Q: The target is a bacterial HEPN domain-containing protein, and the binder is a 63-residue minibinder. Here are both sequences.
Target: MNALVAEWLAKAEQDYHSARRDYRARKFPNYDGAGFHAQQCIEKYLKGFLVSCGQPSAWGHDLLAITEKCLPFFPELELEKPLLALLTKFGVRYRYPGESALKADAKNAIKAMEQLRKLIREKLKLSD
Starting binder: MTEDEVFESIFARLRRRGDEDGVAKLERYRAIFESALADDDPESRRVFLEAMDRAVSAYLKSL

Co-folded model of the target and the binder:
Amino acid sequence: MNALVAEWLAKAEQDYHSARRDYRARKFPNYDGAGFHAQQCIEKYLKGFLVSCGQPSAWGHDLLAITEKCLPFFPELELEKPLLALLTKFGVRYRYPGESALKADAKNAIKAMEQLRKLIREKLKLSD
Amino acid sequence: MTEDEVFESIFARLRRRGDEDGVAKLERYRAIFESALADDDPESRRVFLEAMDRAVSAYLKSL
Repeated sequence: MNALVAEWLAKAEQDYHSARRDYRARKFPNYDGAGFHAQQCIEKYLKGFLVSCGQPSAWGHDLLAITEKCLPFFPELELEKPLLALLTKFGVRYRYPGESALKADAKNAIKAMEQLRKLIREKLKLSD
Repeated sequence: MTEDEVFESIFARLRRRGDEDGVAKLERYRAIFESALADDDPESRRVFLEAMDRAVSAYLKSL
């Protein structure tokens, strides 16, 4: 595995664990943080995937825009677009003052992250 | 057309193609959609469902 790809995936795994820790915390759960880290996890996985295909990494935080660049190499992502859109919404909607995530919002973000992470890892032929 | 009728139309297209993995994924999306967009107005929910329908159509064309 390319060293740059490995670095992207290591950073994505940091967000994966942060999202789950924020959601599961017993005393001070951080539902906004869970959504943010879930979106960041998948963003970094998609960027690592592009690098693994010899493509430049995408800019920005819009998972759908990044997904469009992945599609020639990863057509299965088409069916995941609704989930990618929801995850982007959760990551952006609660990043700024004025709105806060409920537990259910964070749970949906974690579910989306888990499903997408599994799919991308399978495409990269990684063990779970 | 109701939200349920939109989902069933999408399911029918996936089932007609024999795409059981797609059906299973969309069943999970339905649960997430109902939870995540519960507080949104009907127009916002309609716009999202139309985007989902377009994404499924593009997916089926890519097969």
How does the starting design sit on the target?

A: Its pose is uncertain. The model folds the binder into helices but doesn't place it on the target with confidence, so no contact can be named for it yet. Everything said here, structures and outcomes alike, is computed by a structure prediction model, and no experiment has checked it.

Q: Take p.Lys25Arg, in helix 2 of the binder. Stronger binder, weaker binder, or no change?

A: No change, by prediction. Lysine and arginine are both long and positively charged, so a near-neutral result is plausible. With no reliable pose before or after, the contacts can't confirm that. The parent sequence stays as it is.

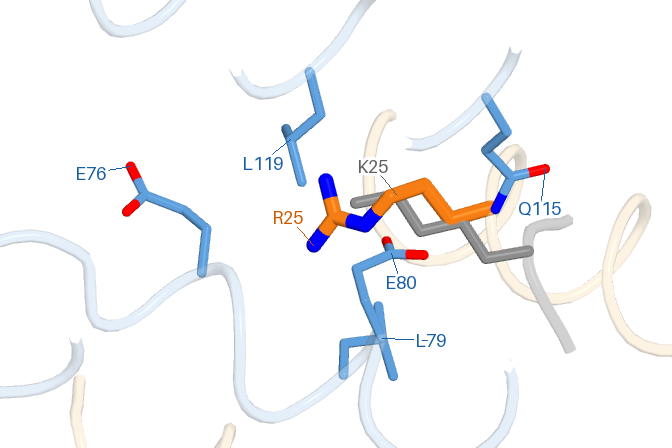
Close-up of p.Lys25Arg, with the old side chain in gray, the new one in orange and target residues including Leu79, Glu80 and Gln115 in blue. Dashes in these pictures mark polar contacts in a single prediction; the text counts only contacts that most of the models share.

Q: p.Asp40Trp is in the loop after helix 2. How does it change binding to the target?

A: It is predicted to erode it. The mutation swaps a small acidic side chain for a large aromatic one. Neither version has a dependable pose, so the contacts don't explain the loss. The parent sequence keeps Asp40.

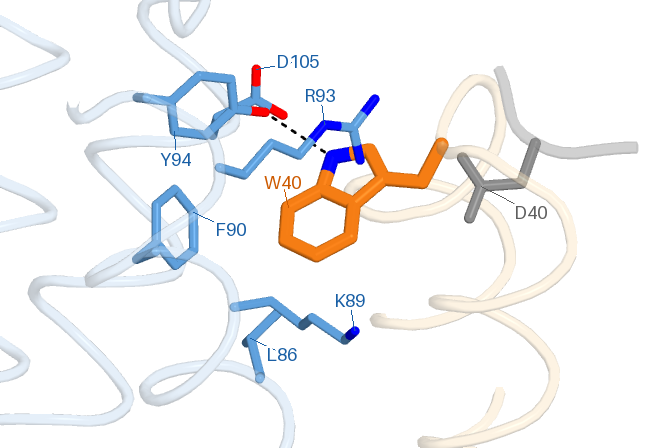
Close-up of p.Asp40Trp near target residues including Lys89, Arg93 and Asp105.

Q: Next is a triple mutant, p.Asp4Glu/p.Tyr29Arg/p.Glu50Arg, with one mutation in each of the three helices. Would it hurt the binder's grip on the target?

A: Yes, the model expects weaker binding. Asp4Glu keeps its negative charge, Tyr29Arg trades an aromatic ring for a positive charge, and Glu50Arg reverses a charge. Nothing separates their effects, and no pose is firm enough to show a cause. The parent sequence is unchanged.

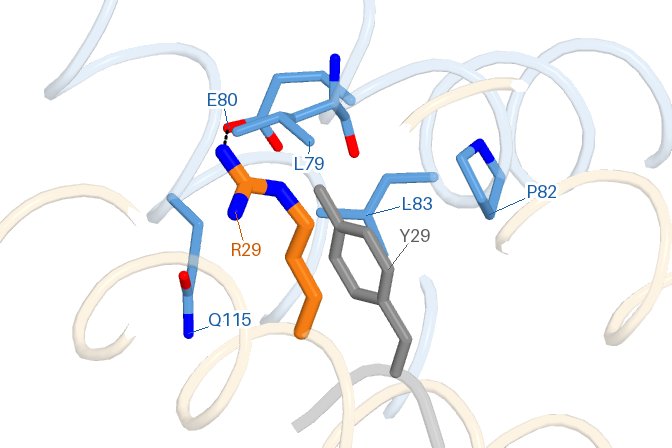
Close-up of p.Tyr29Arg near target residues including Glu80, Leu83 and Gln115.

Q: Consider p.Glu27Ala/p.Tyr29Arg/p.Ala31Pro, all in helix 2. Is this mutant a stronger binder than the parent sequence?

A: No, it is predicted to be weaker. Proline tends to disrupt the middle of a helix, so Ala31Pro may contribute, but the three changes are not separated and the pose stays unclear. None of them is carried forward.

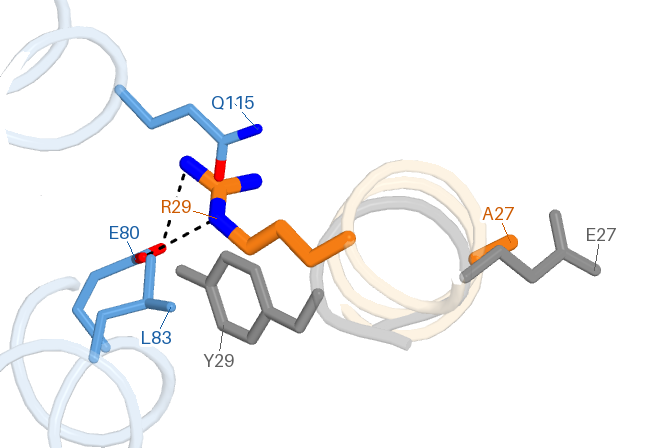
Close-up of p.Tyr29Arg and p.Glu27Ala near target residues Glu80, Leu83 and Gln115, with the old binder laid onto the new pose.

Q: p.Leu37Val/p.Ala55Gly trims one side chain in helix 2 and one in helix 3. Which bin does it go in: stronger, weaker or no change?

A: Weaker binder, according to the model. Both side chains lose bulk, and glycine also makes a helix more flexible, which may be part of the reason. There are no trustworthy contacts to test that idea, so the parent sequence keeps Leu37 and Ala55.

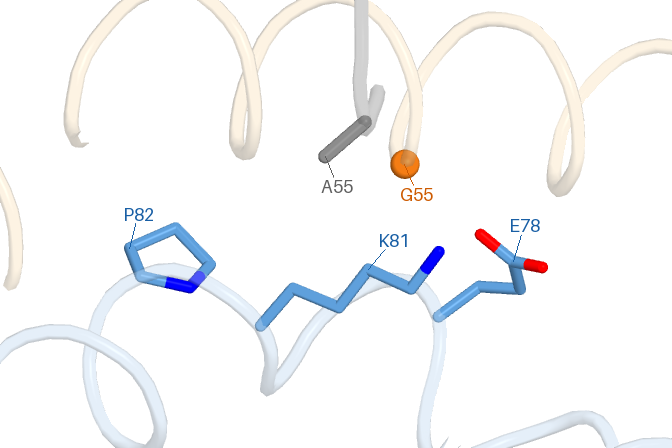
Close-up of p.Ala55Gly near target residues Glu78, Lys81 and Pro82.

Q: Now p.Lys25Arg comes back, paired with p.Glu27Ala in helix 2. How does the pair change binding?

A: It is predicted to weaken it. Lys25Arg alone came out about even, so suspicion falls on losing the acidic Glu27, or on the combination. That is only an inference, because the model still gives no settled interface. The parent sequence stands.

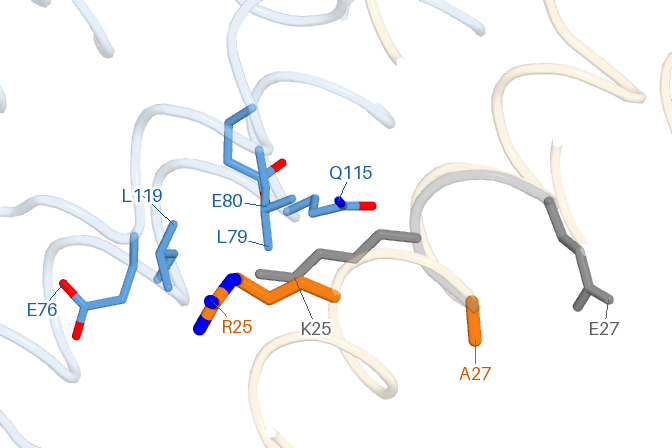
Close-up of p.Lys25Arg and p.Glu27Ala near target residues including Leu79, Glu80 and Gln115.

Q: What about p.Gly22Ile/p.Phe48Leu/p.Tyr59Phe? The first is in helix 2, the other two in helix 3. Would this mutant loosen the grip?

A: Yes, the prediction is weaker binding. The mutations add a greasy side chain at 22, replace an aromatic ring at 48 and remove a hydroxyl at 59. Which one matters can't be told, and the uncertain pose offers no help. The parent sequence is kept.

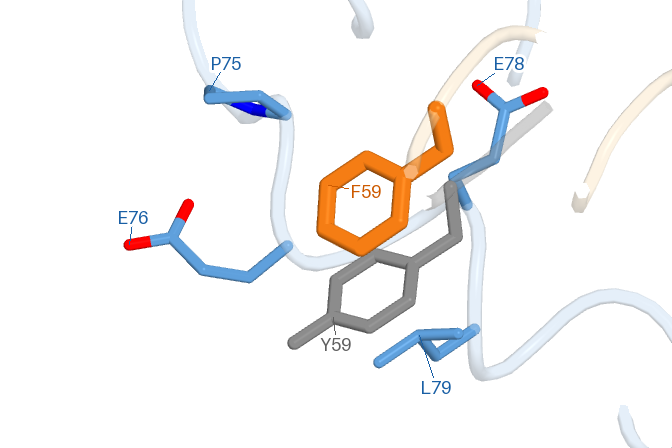
Close-up of p.Tyr59Phe near target residues including Glu78 and Leu79.

Q: p.Ala51Ile is a single mutation in helix 3. Is this mutant a stronger binder than the parent sequence?

A: Yes, it is predicted to be stronger. Ile51 now lies against the target's Lys81, where the old alanine had no reliable contact. A likely reason is that the larger nonpolar side chain covers more of the target, including the carbon chain of that lysine. This mutant becomes the parent sequence.

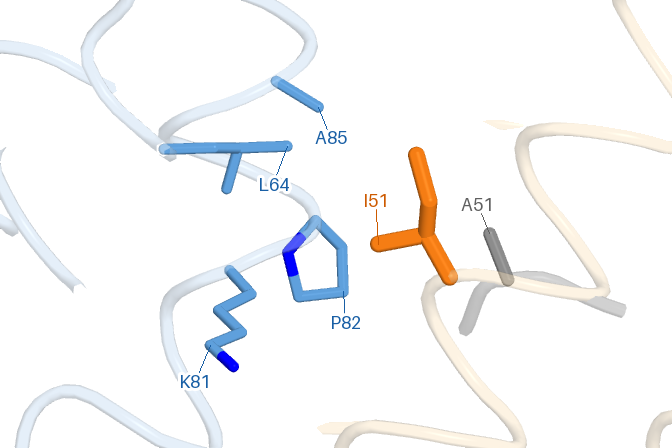
Close-up of p.Ala51Ile near target residues including Lys81, Pro82 and Ala85.

Q: In that new parent, try p.Lys25Arg/p.Phe33Tyr, both in helix 2. Stronger, weaker or no change?

A: Weaker binder, as modelled. In the parent, Lys25 forms a salt bridge with the target's Glu80 and also rests on Leu79, while Phe33 has no lasting contact. The mutant's pose is no longer reliable, so neither new residue can be assigned a partner. Arginine could still pair with Glu80 in principle, which leaves the cause open. The parent sequence keeps both residues.

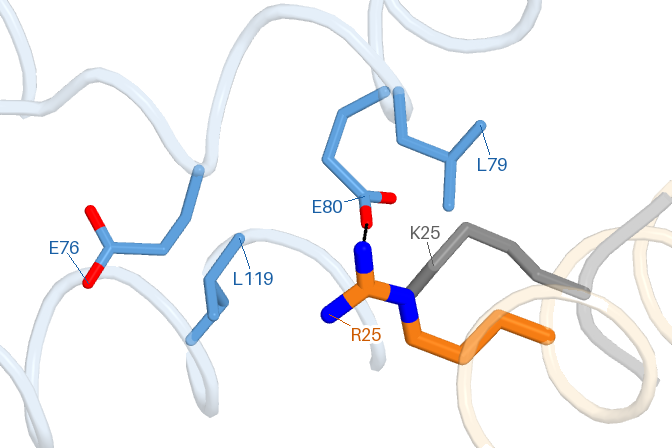
Close-up of p.Lys25Arg near target residues including Leu79, Glu80 and Leu119.

Q: p.Leu26Val/p.Ile51Ala shortens a side chain in helix 2 and puts alanine back in helix 3. What happens to binding?

A: It is predicted to drop sharply. Ile51 had been covering Lys81, whereas Leu26 only grazed Leu79. The confident pose disappears. Losing the bulk at 51 fits the earlier gain from Ala51Ile, though Leu26Val may add to the damage. Neither mutation is kept.

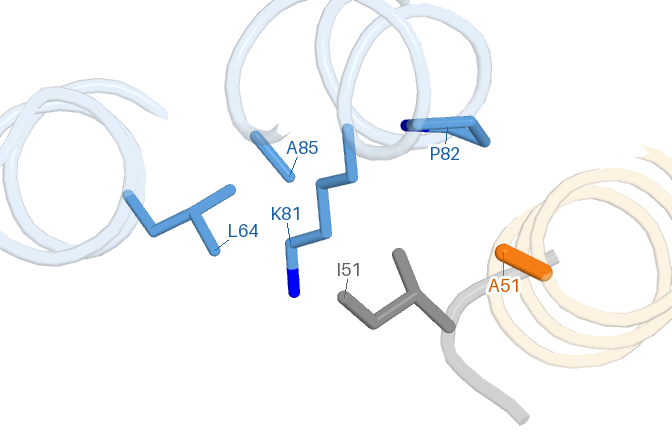
Close-up of p.Ile51Ala near target residues including Lys81, Pro82 and Ala85.

Q: Look at p.Ala36Gly/p.Ala55Arg, in helices 2 and 3. Would it hurt the binder's hold on the target?

A: Yes, badly, in the model's view. In the parent, Ala36 sits against the target's Asn108 and Ala55 against Lys81. A large positive arginine may fit poorly where a small alanine met a lysine. Still, the two mutations were made together, and the mutant has no clear pose. Both alanines stay.

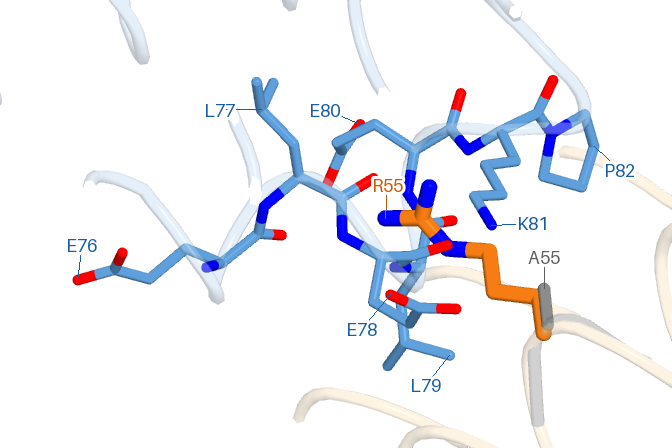
Close-up of p.Ala55Arg near target residues including Leu79, Lys81 and Pro82, with the mutant laid onto the earlier design's pose.

Q: And p.Lys25Phe/p.Phe48Arg/p.Ile51Met, with one mutation in helix 2 and two in helix 3? Is it stronger than the parent sequence?

A: No, it is predicted to be far weaker. Three contact residues change at once: Lys25, paired with Glu80; Phe48, resting on Pro82; and Ile51, on Lys81. Lys25Phe removes the charge that Glu80 was paired with, and Phe48Arg puts a charge where a ring met proline. Either could explain the loss, but the trial can't divide the blame. The parent sequence is unchanged.

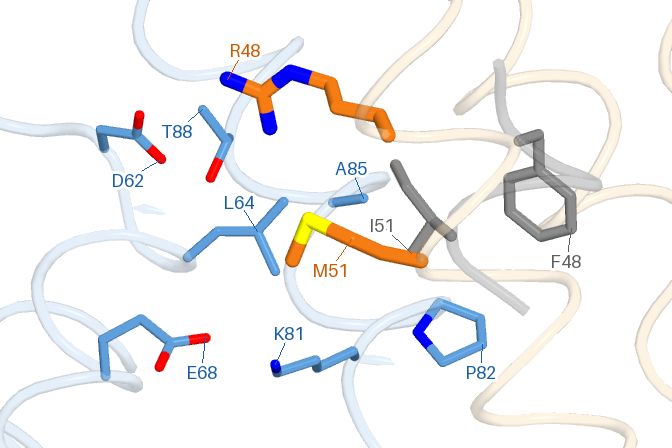
Close-up of p.Ile51Met and p.Phe48Arg near target residues including Lys81, Pro82 and Ala85.

Q: p.Leu26Phe/p.Asp39Arg changes the middle and the end of helix 2. Which bin?

A: Stronger binder, by prediction. Phe26 still only brushes Leu79, and Arg39 makes light contact with Leu102 where Asp39 had nothing lasting. Elsewhere, Tyr29 gains a hydrogen bond to Gln115 but loses one to the backbone of Leu79, Ser44 gains one to Lys89, and Ala55 reaches Leu79. Lys25 gives up its packing on Leu79 and Glu80 but keeps the salt bridge. The gain may come from this wider rearrangement, and the two mutations can't be ranked. Both enter the parent sequence.

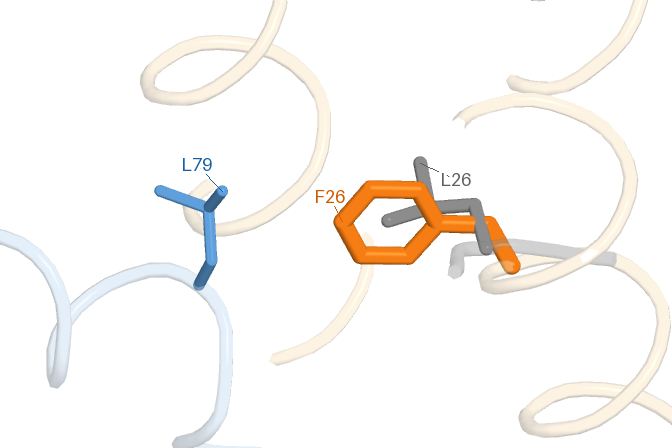
Close-up of p.Leu26Phe near target residue Leu79.

Q: Now p.Lys25Arg/p.Ser44Asn, in helix 2 and at the start of helix 3. How does it change binding?

A: It is predicted to weaken it. Arg25 keeps the salt bridge with Glu80 and even adds packing on Leu79, so position 25 shows no obvious local fault. Asn44, however, loses Ser44's hydrogen bond to Lys89 and merely grazes it. Contacts from Tyr29 to Gln115, Ile51 to Pro82 and Ala55 to Leu79 also go, which may outweigh what Arg25 gains. The parent sequence stays.

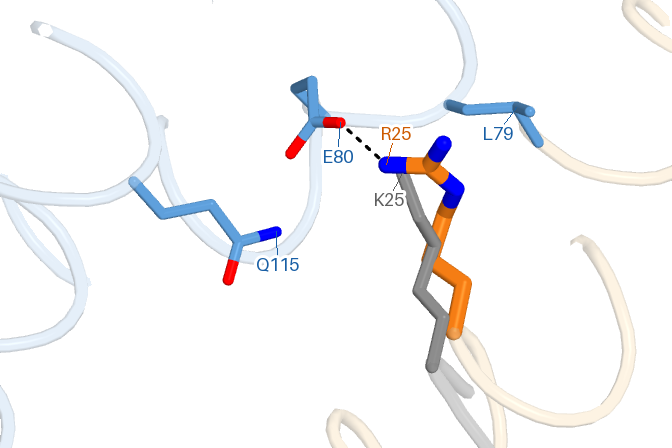
Close-up of p.Lys25Arg near target residues Leu79, Glu80 and Gln115.

Q: p.Gly22Lys/p.Tyr29Arg/p.Asp40Met puts two positive charges in helix 2 and removes a negative one from the loop. Would it hurt the grip?

A: No, the model expects it to improve. Lys22 now packs on Leu79. Tyr29 had hydrogen bonds to Glu80 and Gln115; Arg29 keeps the one to Gln115 and forms a salt bridge with Glu80, a natural match of opposite charges. Asp40 gives up salt bridges with Lys89 and Arg93, and Met40 finds no lasting partner. Ile32 reaches Lys111, and Phe33 settles on Pro82 and Leu83. Those gains may offset the loss, though no single mutation earns the credit. All three are carried forward.

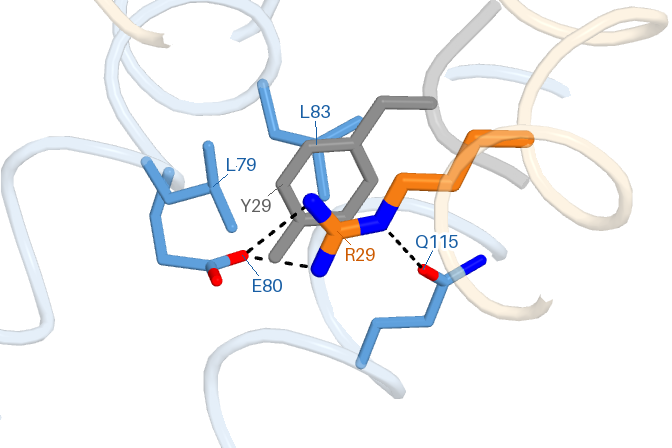
Close-up of p.Tyr29Arg near target residues Leu79, Glu80, Leu83 and Gln115, with the old binder laid onto the new pose.

Q: Then p.Ala24Arg/p.Lys25Arg, side by side in helix 2. Is this mutant stronger than the parent sequence?

A: Neither stronger nor weaker: it is predicted to be equivalent. Arg24 finds no steady partner. Arg25 loses the salt bridge with Glu80 and only skims Leu119. Ile32 gains Leu83 while Ile51 lets go of Lys81, so gains and losses may roughly cancel. The parent sequence is not replaced.

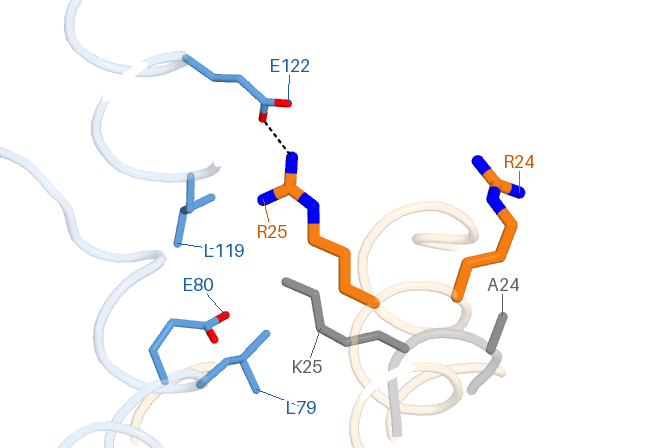
Close-up of p.Lys25Arg and p.Ala24Arg near target residues including Glu80, Leu119 and Glu122.

Q: Which sequence is the overall best, then?

A: The one carrying Ala51Ile, Leu26Phe, Asp39Arg, Gly22Lys, Tyr29Arg and Asp40Met. It is predicted to bind far better than the starting design, and its modelled interface is confident.
Final binder: MTEDEVFESIFARLRRRGDEDKVAKFERRRAIFESALARMDPESRRVFLEIMDRAVSAYLKSL

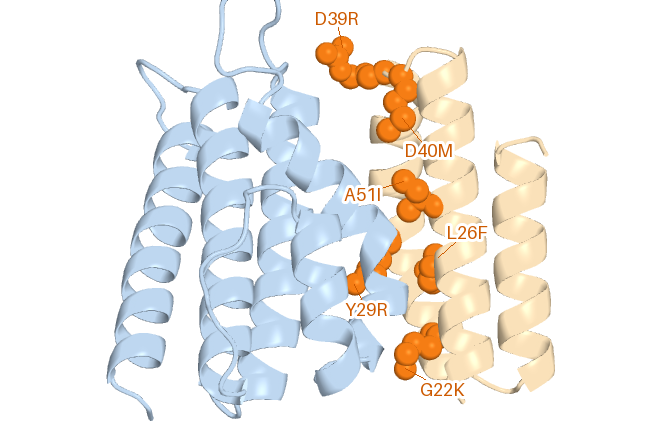
The whole final complex, with the target in pale blue, the binder in pale orange and the side chains that differ from the start as orange spheres.

Q: What does this target want from a binder?

A: The predictions favor two binder helices lying across the target's 78–86 stretch, with helix 2 also reaching residues 102–115. That surface mixes greasy residues with acidic ones.

The clearest lesson is at position 51, where isoleucine alone beat alanine; it now covers Lys81 and Pro82. Nearby, Phe48 rests on Pro82 and Leu86, and Phe33 on Pro82 and Leu83. Replacements at 48 and 33 appeared only in losing groups, so keeping the aromatics is favored but not proven.

Positive side chains suit the acidic spots. Lys25 and Arg29 pair with Glu80, and Arg39 with Asp105. Context matters, though: Tyr29Arg sat in two losing groups before it joined a winning one, and arginine at 25 was neutral alone. Lys22 and Phe26 both pack on Leu79, each having arrived in a winning group.

Small residues seem best at 36 and 55, where alanine fits against Leu86 and Pro82. Glycine at either position, and arginine at 55, came only in losing groups. Tryptophan at 40 is disfavored on its own evidence, while the acid there looks dispensable, since methionine was part of a gain. Finally, be wary of changing several contact residues at once: some of the largest predicted losses came that way, and they are the hardest to learn from.